Student: The target is a phosphoglycerate mutase family protein, with this sequence: MIYLMRHGADPDNRFGGWSGNGLTETGRLELHWAKHKLSDKGITSIYSSDLKRAKETAEIVADSLSLDIIYLPQFREVNNGLLAGMEKSEAFEKYPGKYWRKLAWTETWPGGESPEQFFFRIKGSWCDFKKQVGKRNALLVAHGGVINVILCLENGIAYTNKQTHFQIKDAGIVELDV

The starting design is a 71-residue minibinder: SDDEEDEAKARKLTKNPSNIKFLRALLKVIRKWRRENPDASDADFDEFLAFYKDFLVARGLDYERAKKVLR

Backbone model:
């Protein structure tokens, strides 16, 4: 059994992606409650994106499970390059009309990755991760875009950046029988 | 607005600006929890709020009064 968890709330007035921003106080407080949903799942290993908001989320959850965390940078959110962590008002002025759903399949964020590059990074990383975990019950702390790709793969749905098929709330948990 | 309502509730418990900021953040968490648990009883809320008891007490807040105000 693999559990996927989206990191807690981070600042909503800034772009995410490869942002260095951590959790908000509200995000930390929500995780203090949400972590109890994992206590009876038999989780024996915790993995996380190494971005600060995912790292902080994994640390809060790991405290109650008494487990170490293995960081996997291959599960970072989309590399949004120059827009990473930028205030949305500034990004709108510098890069008007530039947003994820408008990128062509091979078109990159300025200094970042394309939808194609993101998809194949997550697909490859997910394949390897399932082999690494084997039959163990594991938690993977990651991001909304990452979890959406994984769920598309597991449900036989073609991924596109033009539509989000699986919207996972901040601190949301999905159970996968893989 | 939700922000004005949250501040008013927080001010029933404290005048400390740092505690008001904390309680406003907690009230956002409570609001999300209520949306996700629409059939929850007062006992269910008390069980949920107990996860935050140590945070409230560490800030000098009266937990039993906080329970009633935040309910």
């Amino acid at each position: 059994m693999i559990y996927l968890m989206r990191h807690g709330a981070d600042p909503d007035n800034r772009f995410g992606g490869w942002s260095g921003n951590g959790l908000t106080e509200t995000g930390r407080l929500e995780l203090h409650w949400a972590k109890h949903k994992l206590s009876d799942k038999g989780i024996t290993s915790i993995y996380s994106s190494d971005l600060k908001r995912a790292k902080e989320t994994a640390e809060i959850v790991a405290d109650s499970l008494s487990l170490d965390i293995i960081y996997l940078p291959q599960f970072r959110e989309v590399n949004n390059g120059l827009l990473a962590g930028m205030e949305k008002s500034e990004a709108f002025e510098k890069y008007p009309g530039k947003y994820w759903r408008k990128l062509a399949w091979t078109e990159t964020w300025p200094g970042g990755e394309s939808p194609e590059q993101f998809f194949f990074r997550i697909k490859g990383s997910w394949c390897d991760f399932k082999k690494q975990v084997g039959k163990r019950n594991a938690l993977l702390v990651a991001h909304g875009g990452v979890i959406n790709v994984i769920l598309c793969l597991e449900n036989g749905i073609a991924y596109t950046n033009k539509q989000t098929h699986f919207q996972i709330k901040d601190a949301g948990i999905v159970e996968l029988d893989v | 607005s939700d922000d004005e309502e949250d501040e008013a509730k927080a001010r029933k418990l404290t005048k400390n600006p740092s505690n008001i900021k904390f309680l406003r953040a907690l009230l956002k968490v409570i609001r999300k929890w209520r949306r996700e648990n629409p059939d929850a009883s007062d006992a269910d809320f008390d069980e949920f709020l107990a996860f935050y008891k140590d945070f409230l007490v560490a800030r000098g807040l009266d937990y039993e009064r906080a329970k009633k105000v935040l309910r």

How does it sit on the target?

Tutor: All structures and binding effects here are computed predictions, so experiments might show something different. The binder's second and third helices lie against a helical stretch of the target. From helix 2, Phe22, Ala25 and Val29 together cover target Glu25, Thr26, Leu29 and Glu30. Binder Lys32 forms a salt bridge with that Glu30, while binder Glu36 puts a like charge near it. Binder Trp33 meets the target's own Trp33. From helix 3, Phe48, Phe51, Tyr52 and Phe55 spread over target Leu29, His32, Trp33 and His36.

Student: Take that as the baseline. True or false: the binder mutant with p.Phe22Leu, p.Val29Ala and p.Phe48Val binds less tightly.

Tutor: True, it is predicted to bind far less tightly. All three replacements shrink hydrophobic side chains, which between them touch target Thr26, Leu29, Glu30 and Trp33. Lost packing is a plausible cause, but the mutant cannot be placed reliably on the target.

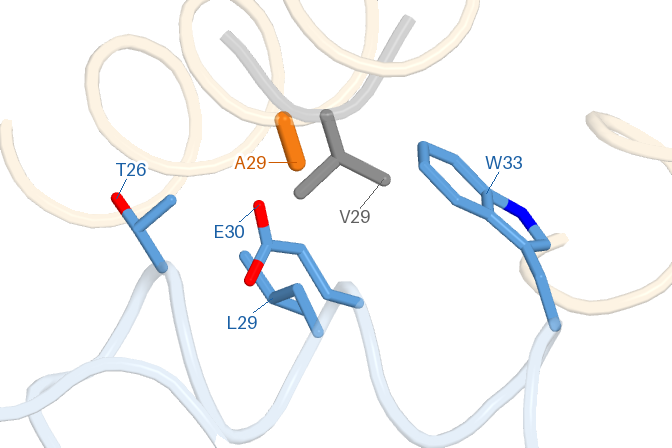
Binder p.Val29Ala, with the old side chain gray, the new one orange, and target Thr26, Leu29, Glu30 and Trp33 blue. Only one of the repeated predictions is pictured each time, with dashes for its possible hydrogen bonds; some don't hold up in repeat predictions, and the text doesn't count them.

Student: What impact does p.Phe48Tyr have on binding strength?

Tutor: Predicted strength decreases. Either ring rests against target Trp33, so the contacts do not explain the loss. Perhaps the added hydroxyl is costly to bury there.

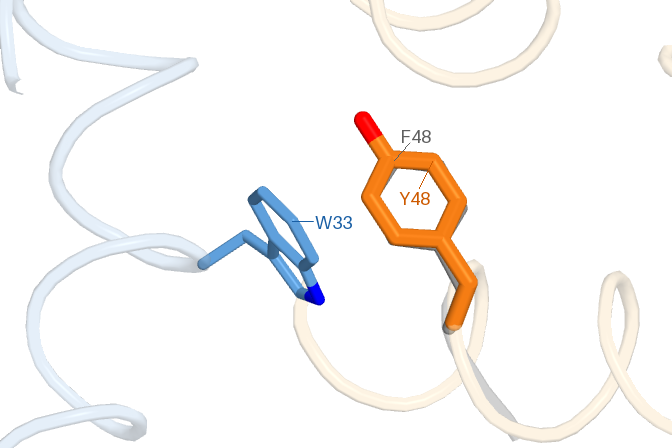
Binder p.Phe48Tyr beside target Trp33.

Student: Could p.Trp33Phe, p.Glu36Asp and p.Phe55Leu give a tighter hold?

Tutor: Yes, the modelled hold is tighter, and this becomes the baseline. Binder Phe33 keeps the contact with target Trp33 using a smaller ring. Binder Asp36 remains near target Glu30, but now also lies against target Lys169 and forms a salt bridge with it. Binder Leu55 retains target His32 and gives up Leu29. The new charge pair may help, though the credit belongs to the set.

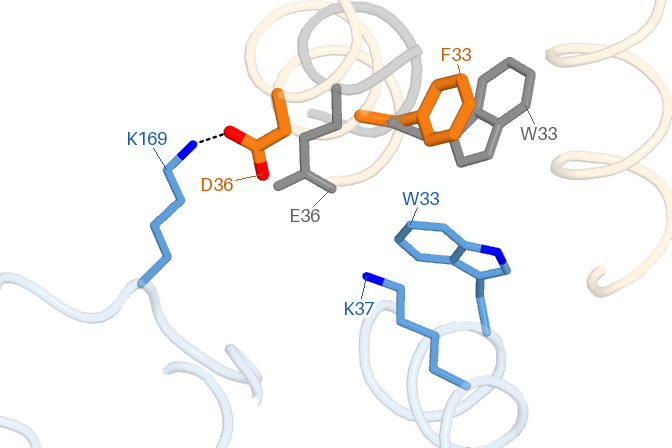
Binder p.Glu36Asp and p.Trp33Phe with target Trp33, Lys37 and Lys169.

Student: Are p.Leu26Ile, p.Asp36Tyr and p.Tyr52Leu together harmful or helpful?

Tutor: Very harmful in the prediction, which yields no trustworthy bound arrangement. In the baseline, binder Leu26 only grazes target Leu29. Binder Tyr52 hydrogen-bonds to that residue's backbone and presses against target Leu29, His32 and Trp33. Leucine lacks its ring and hydroxyl, and tyrosine at 36 lacks the charge to pair with target Lys169. Either loss could matter.

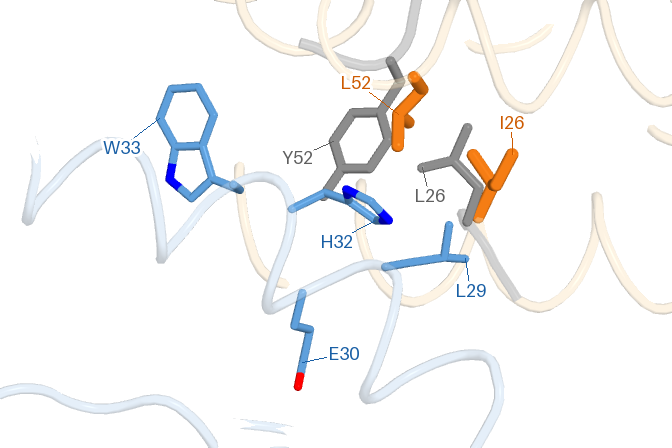
Binder p.Tyr52Leu and p.Leu26Ile with target Leu29, Glu30, His32 and Trp33.

Student: True or false: p.Phe22Tyr with p.Phe33Ile binds less tightly than the baseline.

Tutor: True, computed binding is much weaker. The first adds a polar hydroxyl to the ring touching target Leu29, and the second swaps the ring against target Trp33 for a branched aliphatic chain. With no dependable structure for the mutant, the cause stays open.

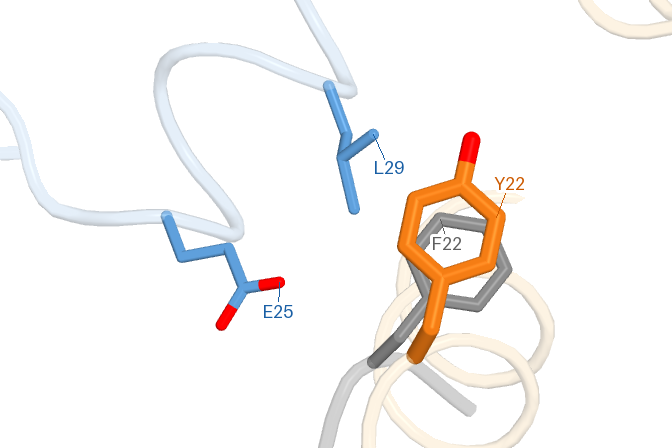
Binder p.Phe22Tyr near target Glu25 and Leu29.

Student: Identify the impact of p.Asp36Gln on binding strength.

Tutor: It is expected to decrease. Glutamine still touches target Lys169 and removes the like charge near target Glu30, but the salt bridge disappears. This suggests that pairing with the lysine is worth more than relieving the repulsion.

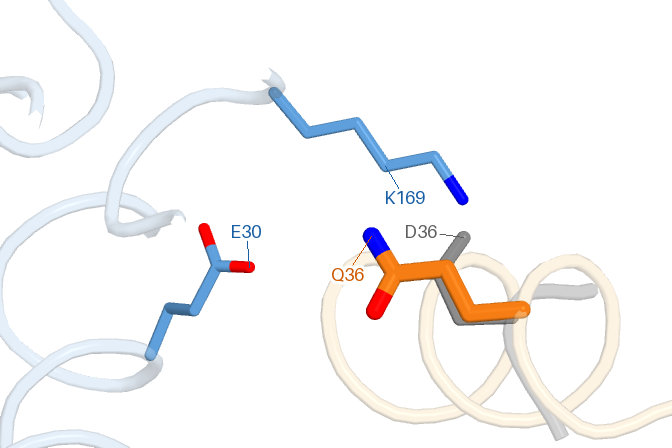
Binder p.Asp36Gln with target Glu30 and Lys169.

Student: Could p.Lys32Tyr with p.Tyr52Leu tighten the hold?

Tutor: No, the predicted hold is far looser, and the binder's placement becomes uncertain. Binder Lys32 supplies a salt bridge to target Glu30 and a hydrogen bond to the backbone of target Asp170. Its charge is removed along with the binder ring spanning target Leu29, His32 and Trp33, so neither replacement can be blamed alone.

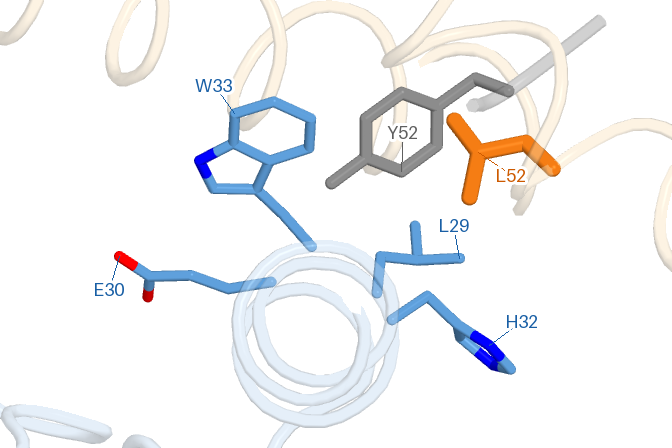
Binder p.Tyr52Leu with target Leu29, Glu30, His32 and Trp33.

Student: Do p.Ala25Leu, p.Phe33Met and p.Phe48Leu harm or help the complex?

Tutor: They are predicted to harm it greatly. Each keeps its old neighbour and gains another: binder Leu25 adds target Leu29, Met33 adds target Glu30, and Leu48 adds target His32. Binder Leu26 also settles against target Leu29, and binder Asn37 hydrogen-bonds to target Trp33. However, binder Val29 leaves target Thr26, and binder Lys32 loses its bond to target Asp170. The fit may have shifted, but the contacts do not readily explain so large a drop.

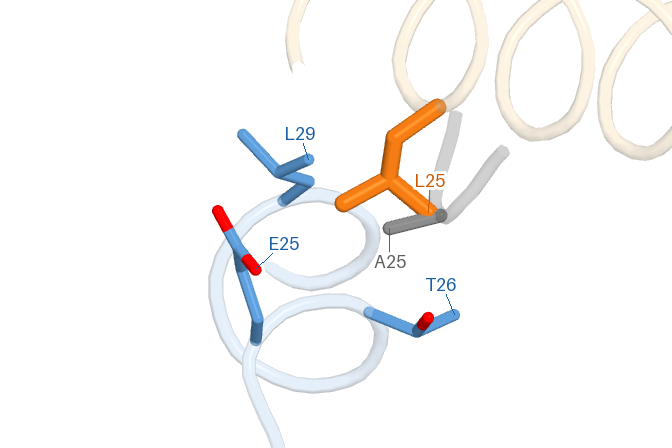
Binder p.Ala25Leu with target Glu25, Thr26 and Leu29.

Student: True or false: p.Leu26Phe, p.Phe33Leu and p.Asp54Val together weaken binding.

Tutor: True, by a wide predicted margin, and no credible complex emerges. Binder position 26 grows bulkier beside target Leu29, position 33 loses its ring against target Trp33, and valine's side chain cannot replace the hydrogen bond from binder Asp54 to target His32. Any of these might contribute.

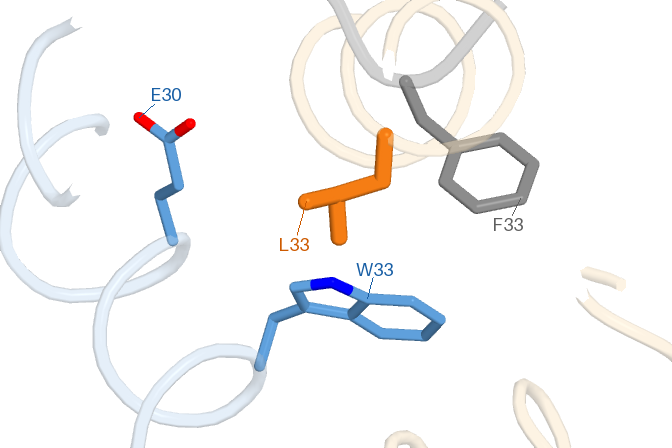
Binder p.Phe33Leu with target Glu30 and Trp33.

Student: How does p.Ala25Val affect binding strength?

Tutor: Predicted strength increases, and valine joins the baseline. Alanine touches only target Glu25 in the preceding baseline, whereas valine also reaches Thr26 and Leu29. Binder Leu26 now rests against target Leu29 too. A little more hydrophobic bulk seems to fill spare room. Whether leucine is too large here is unclear, since it comes with other replacements.

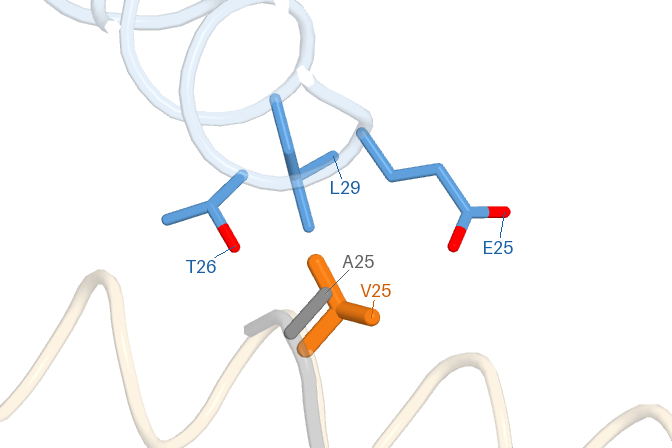
Binder p.Ala25Val with target Glu25, Thr26 and Leu29.

Student: Could p.Lys21Asn with p.Arg35Glu give a firmer hold?

Tutor: No, the modelled hold stays similar, and the baseline stands. Binder position 21 loses its salt bridge to target Glu25, while position 35 only brushes target Lys169 with either charge. That bridge appears dispensable, unless the replacements offset each other.

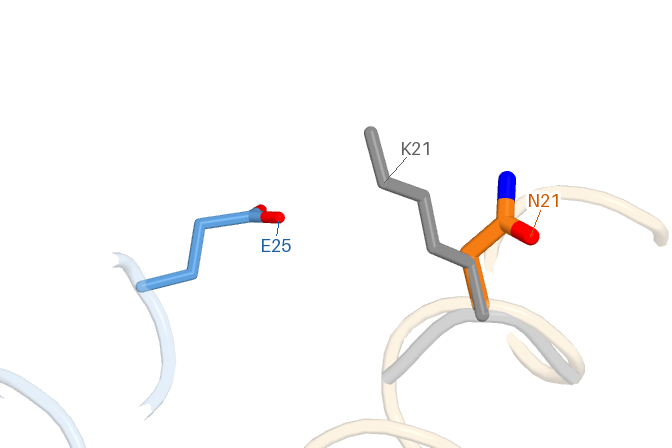
Binder p.Lys21Asn near target Glu25.

Student: Is p.Arg35Lys with p.Phe48Leu harmful or helpful?

Tutor: Harmful, according to the prediction. Binder position 35 loses its faint contact with target Lys169, and Leu48 still meets target Trp33. Leucine may fit that tryptophan less well than phenylalanine, but this pair does not isolate the effect.

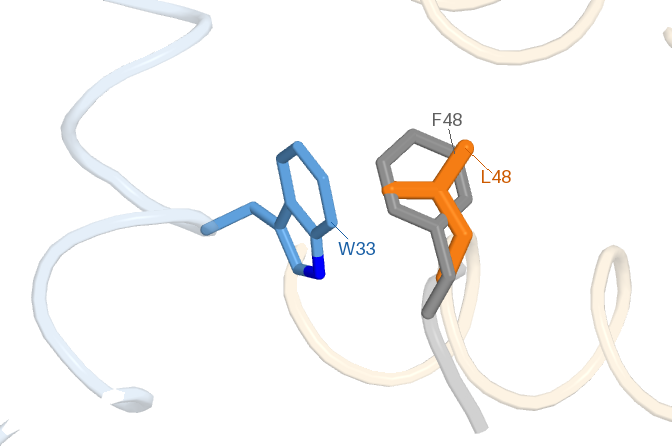
Binder p.Phe48Leu beside target Trp33.

Student: True or false: the mutant with p.Phe33Arg, p.Phe48Met and p.Phe51Leu binds less tightly.

Tutor: True, far less tightly as modelled. Binder Arg33 still touches target Trp33 but brings a positive charge near target Lys37. Binder Met48 makes no lasting target contact, while Leu51 preserves the contacts with target His32, Trp33 and His36. Binder Lys32 trades its hydrogen bond to the backbone of target Asp170 for a salt bridge with that residue. Repulsion and the loss of aromatic packing around the target tryptophan are plausible causes.

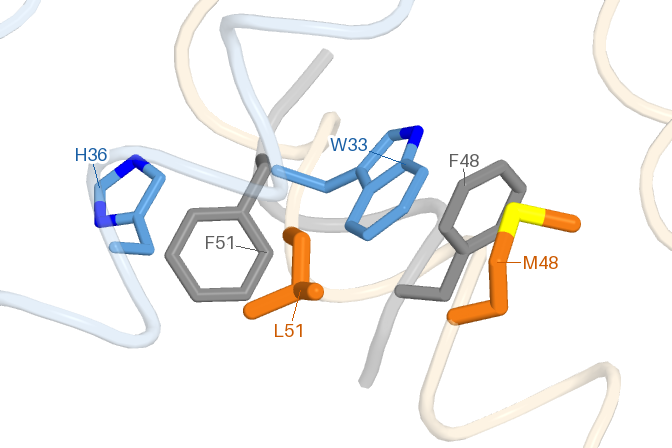
Binder p.Phe51Leu and p.Phe48Met with target Trp33 and His36.

Student: What does p.Leu55Tyr do to binding strength?

Tutor: Computed strength decreases. Tyrosine keeps the contact with target His32, adds a hydrogen bond to it and reaches target Leu29. Those gains do not explain the result, though accommodating a rigid, polar ring might cost more than they return.

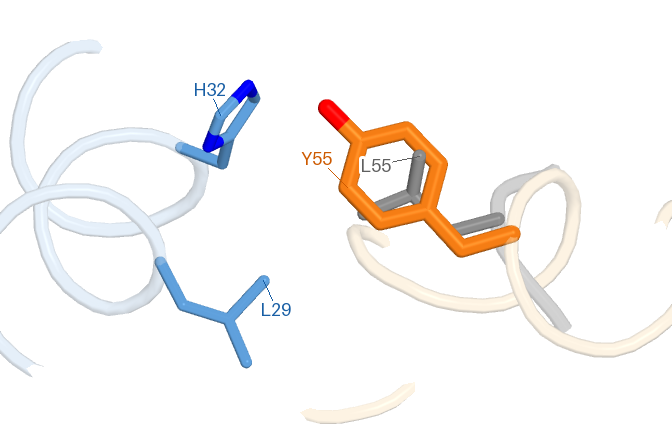
Binder p.Leu55Tyr with target Leu29 and His32.

Student: Could p.Phe48Met with p.Leu55Lys give a tighter hold?

Tutor: Yes, a tighter hold is predicted, and both enter the baseline. Here binder Met48 does lie against target Trp33, and binder Lys55 reaches target Leu29 as well as His32. Lysine gains no salt bridge, so its long hydrocarbon stem may be the useful part. Both side chains are flexible and might adapt to the surface, but their contributions cannot be separated.

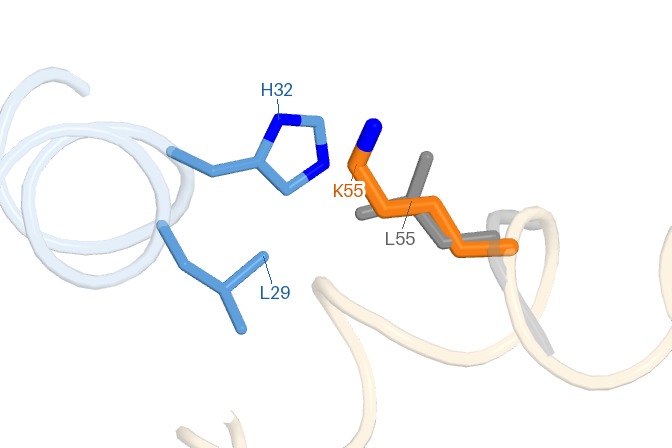
Binder p.Leu55Lys with target Leu29 and His32.

Student: Is p.Phe33Leu with p.Met48Trp harmful or helpful?

Tutor: Strongly harmful in the prediction, with no reliable binding geometry. Both binder positions contact target Trp33 in the baseline. Removing the ring at 33 might leave a gap, while tryptophan at 48 might crowd the site.

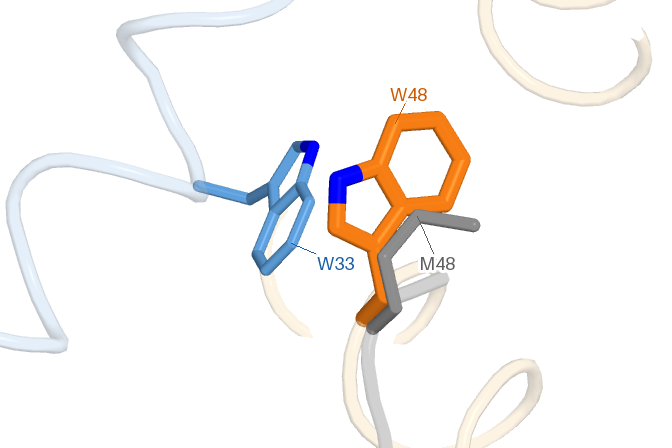
Binder p.Met48Trp beside target Trp33, with the mutant laid onto the earlier design's pose.

Student: True or false: p.Phe51Tyr loosens binding relative to the baseline.

Tutor: False; predicted binding is roughly equal, so Phe51 stays. Both residues touch target Trp33 and His36 and make a backbone hydrogen bond with target His32. The hydroxyl seems tolerated without adding anything.

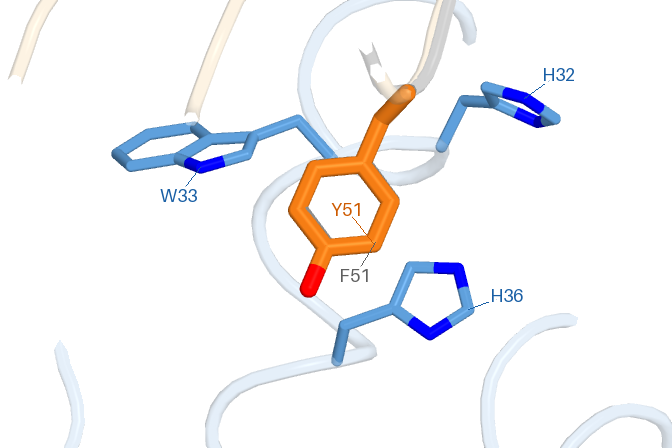
Binder p.Phe51Tyr with target His32, Trp33 and His36.

Student: Which design comes out best overall?

Tutor: The one carrying p.Ala25Val, p.Trp33Phe, p.Glu36Asp, p.Phe48Met and p.Phe55Lys relative to the start. It is predicted to bind far better than the starting design, with a confidently modelled interface. Its sequence is: SDDEEDEAKARKLTKNPSNIKFLRVLLKVIRKFRRDNPDASDADFDEMLAFYKDKLVARGLDYERAKKVLR

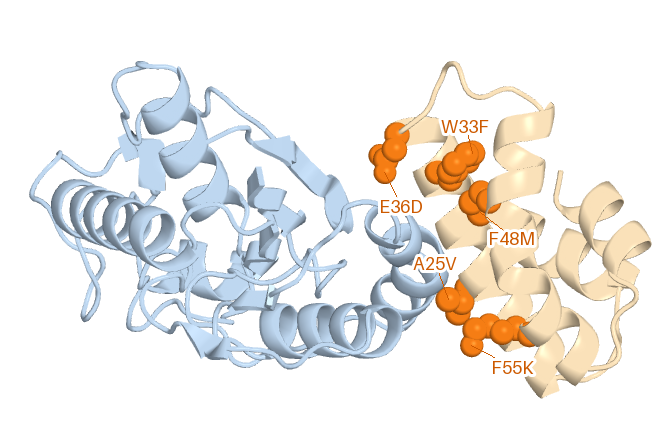
The final complex, with the target pale blue, the binder pale orange and side chains that differ from the start as orange spheres.

Student: What does this target want from a binder?

Tutor: The predictions favor a close hydrophobic fit around target Leu29 and Trp33. Binder Phe22, Val25, Leu26 and Val29 cover the leucine, with valine at 25 the one gain shown in isolation. Binder Phe33, Met48 and Phe51 surround the tryptophan, and Tyr52 spans both patches while bonding to the target backbone. Position 51 accepts phenylalanine or tyrosine, and flexible Lys55 does well alongside Met48. The predictions also favor complementary charges: binder Lys32 for target Glu30, and binder Asp36 for target Lys169.

They disfavor tyrosine at binder position 48 or 55 and neutral glutamine at 36. Every mutant lacking an aromatic ring at 33 or 52 fares far worse, although always with other replacements present, so keeping those rings is the cautious choice. Avoid adding bulk merely to gain contacts, since more contacts can accompany weaker predicted binding.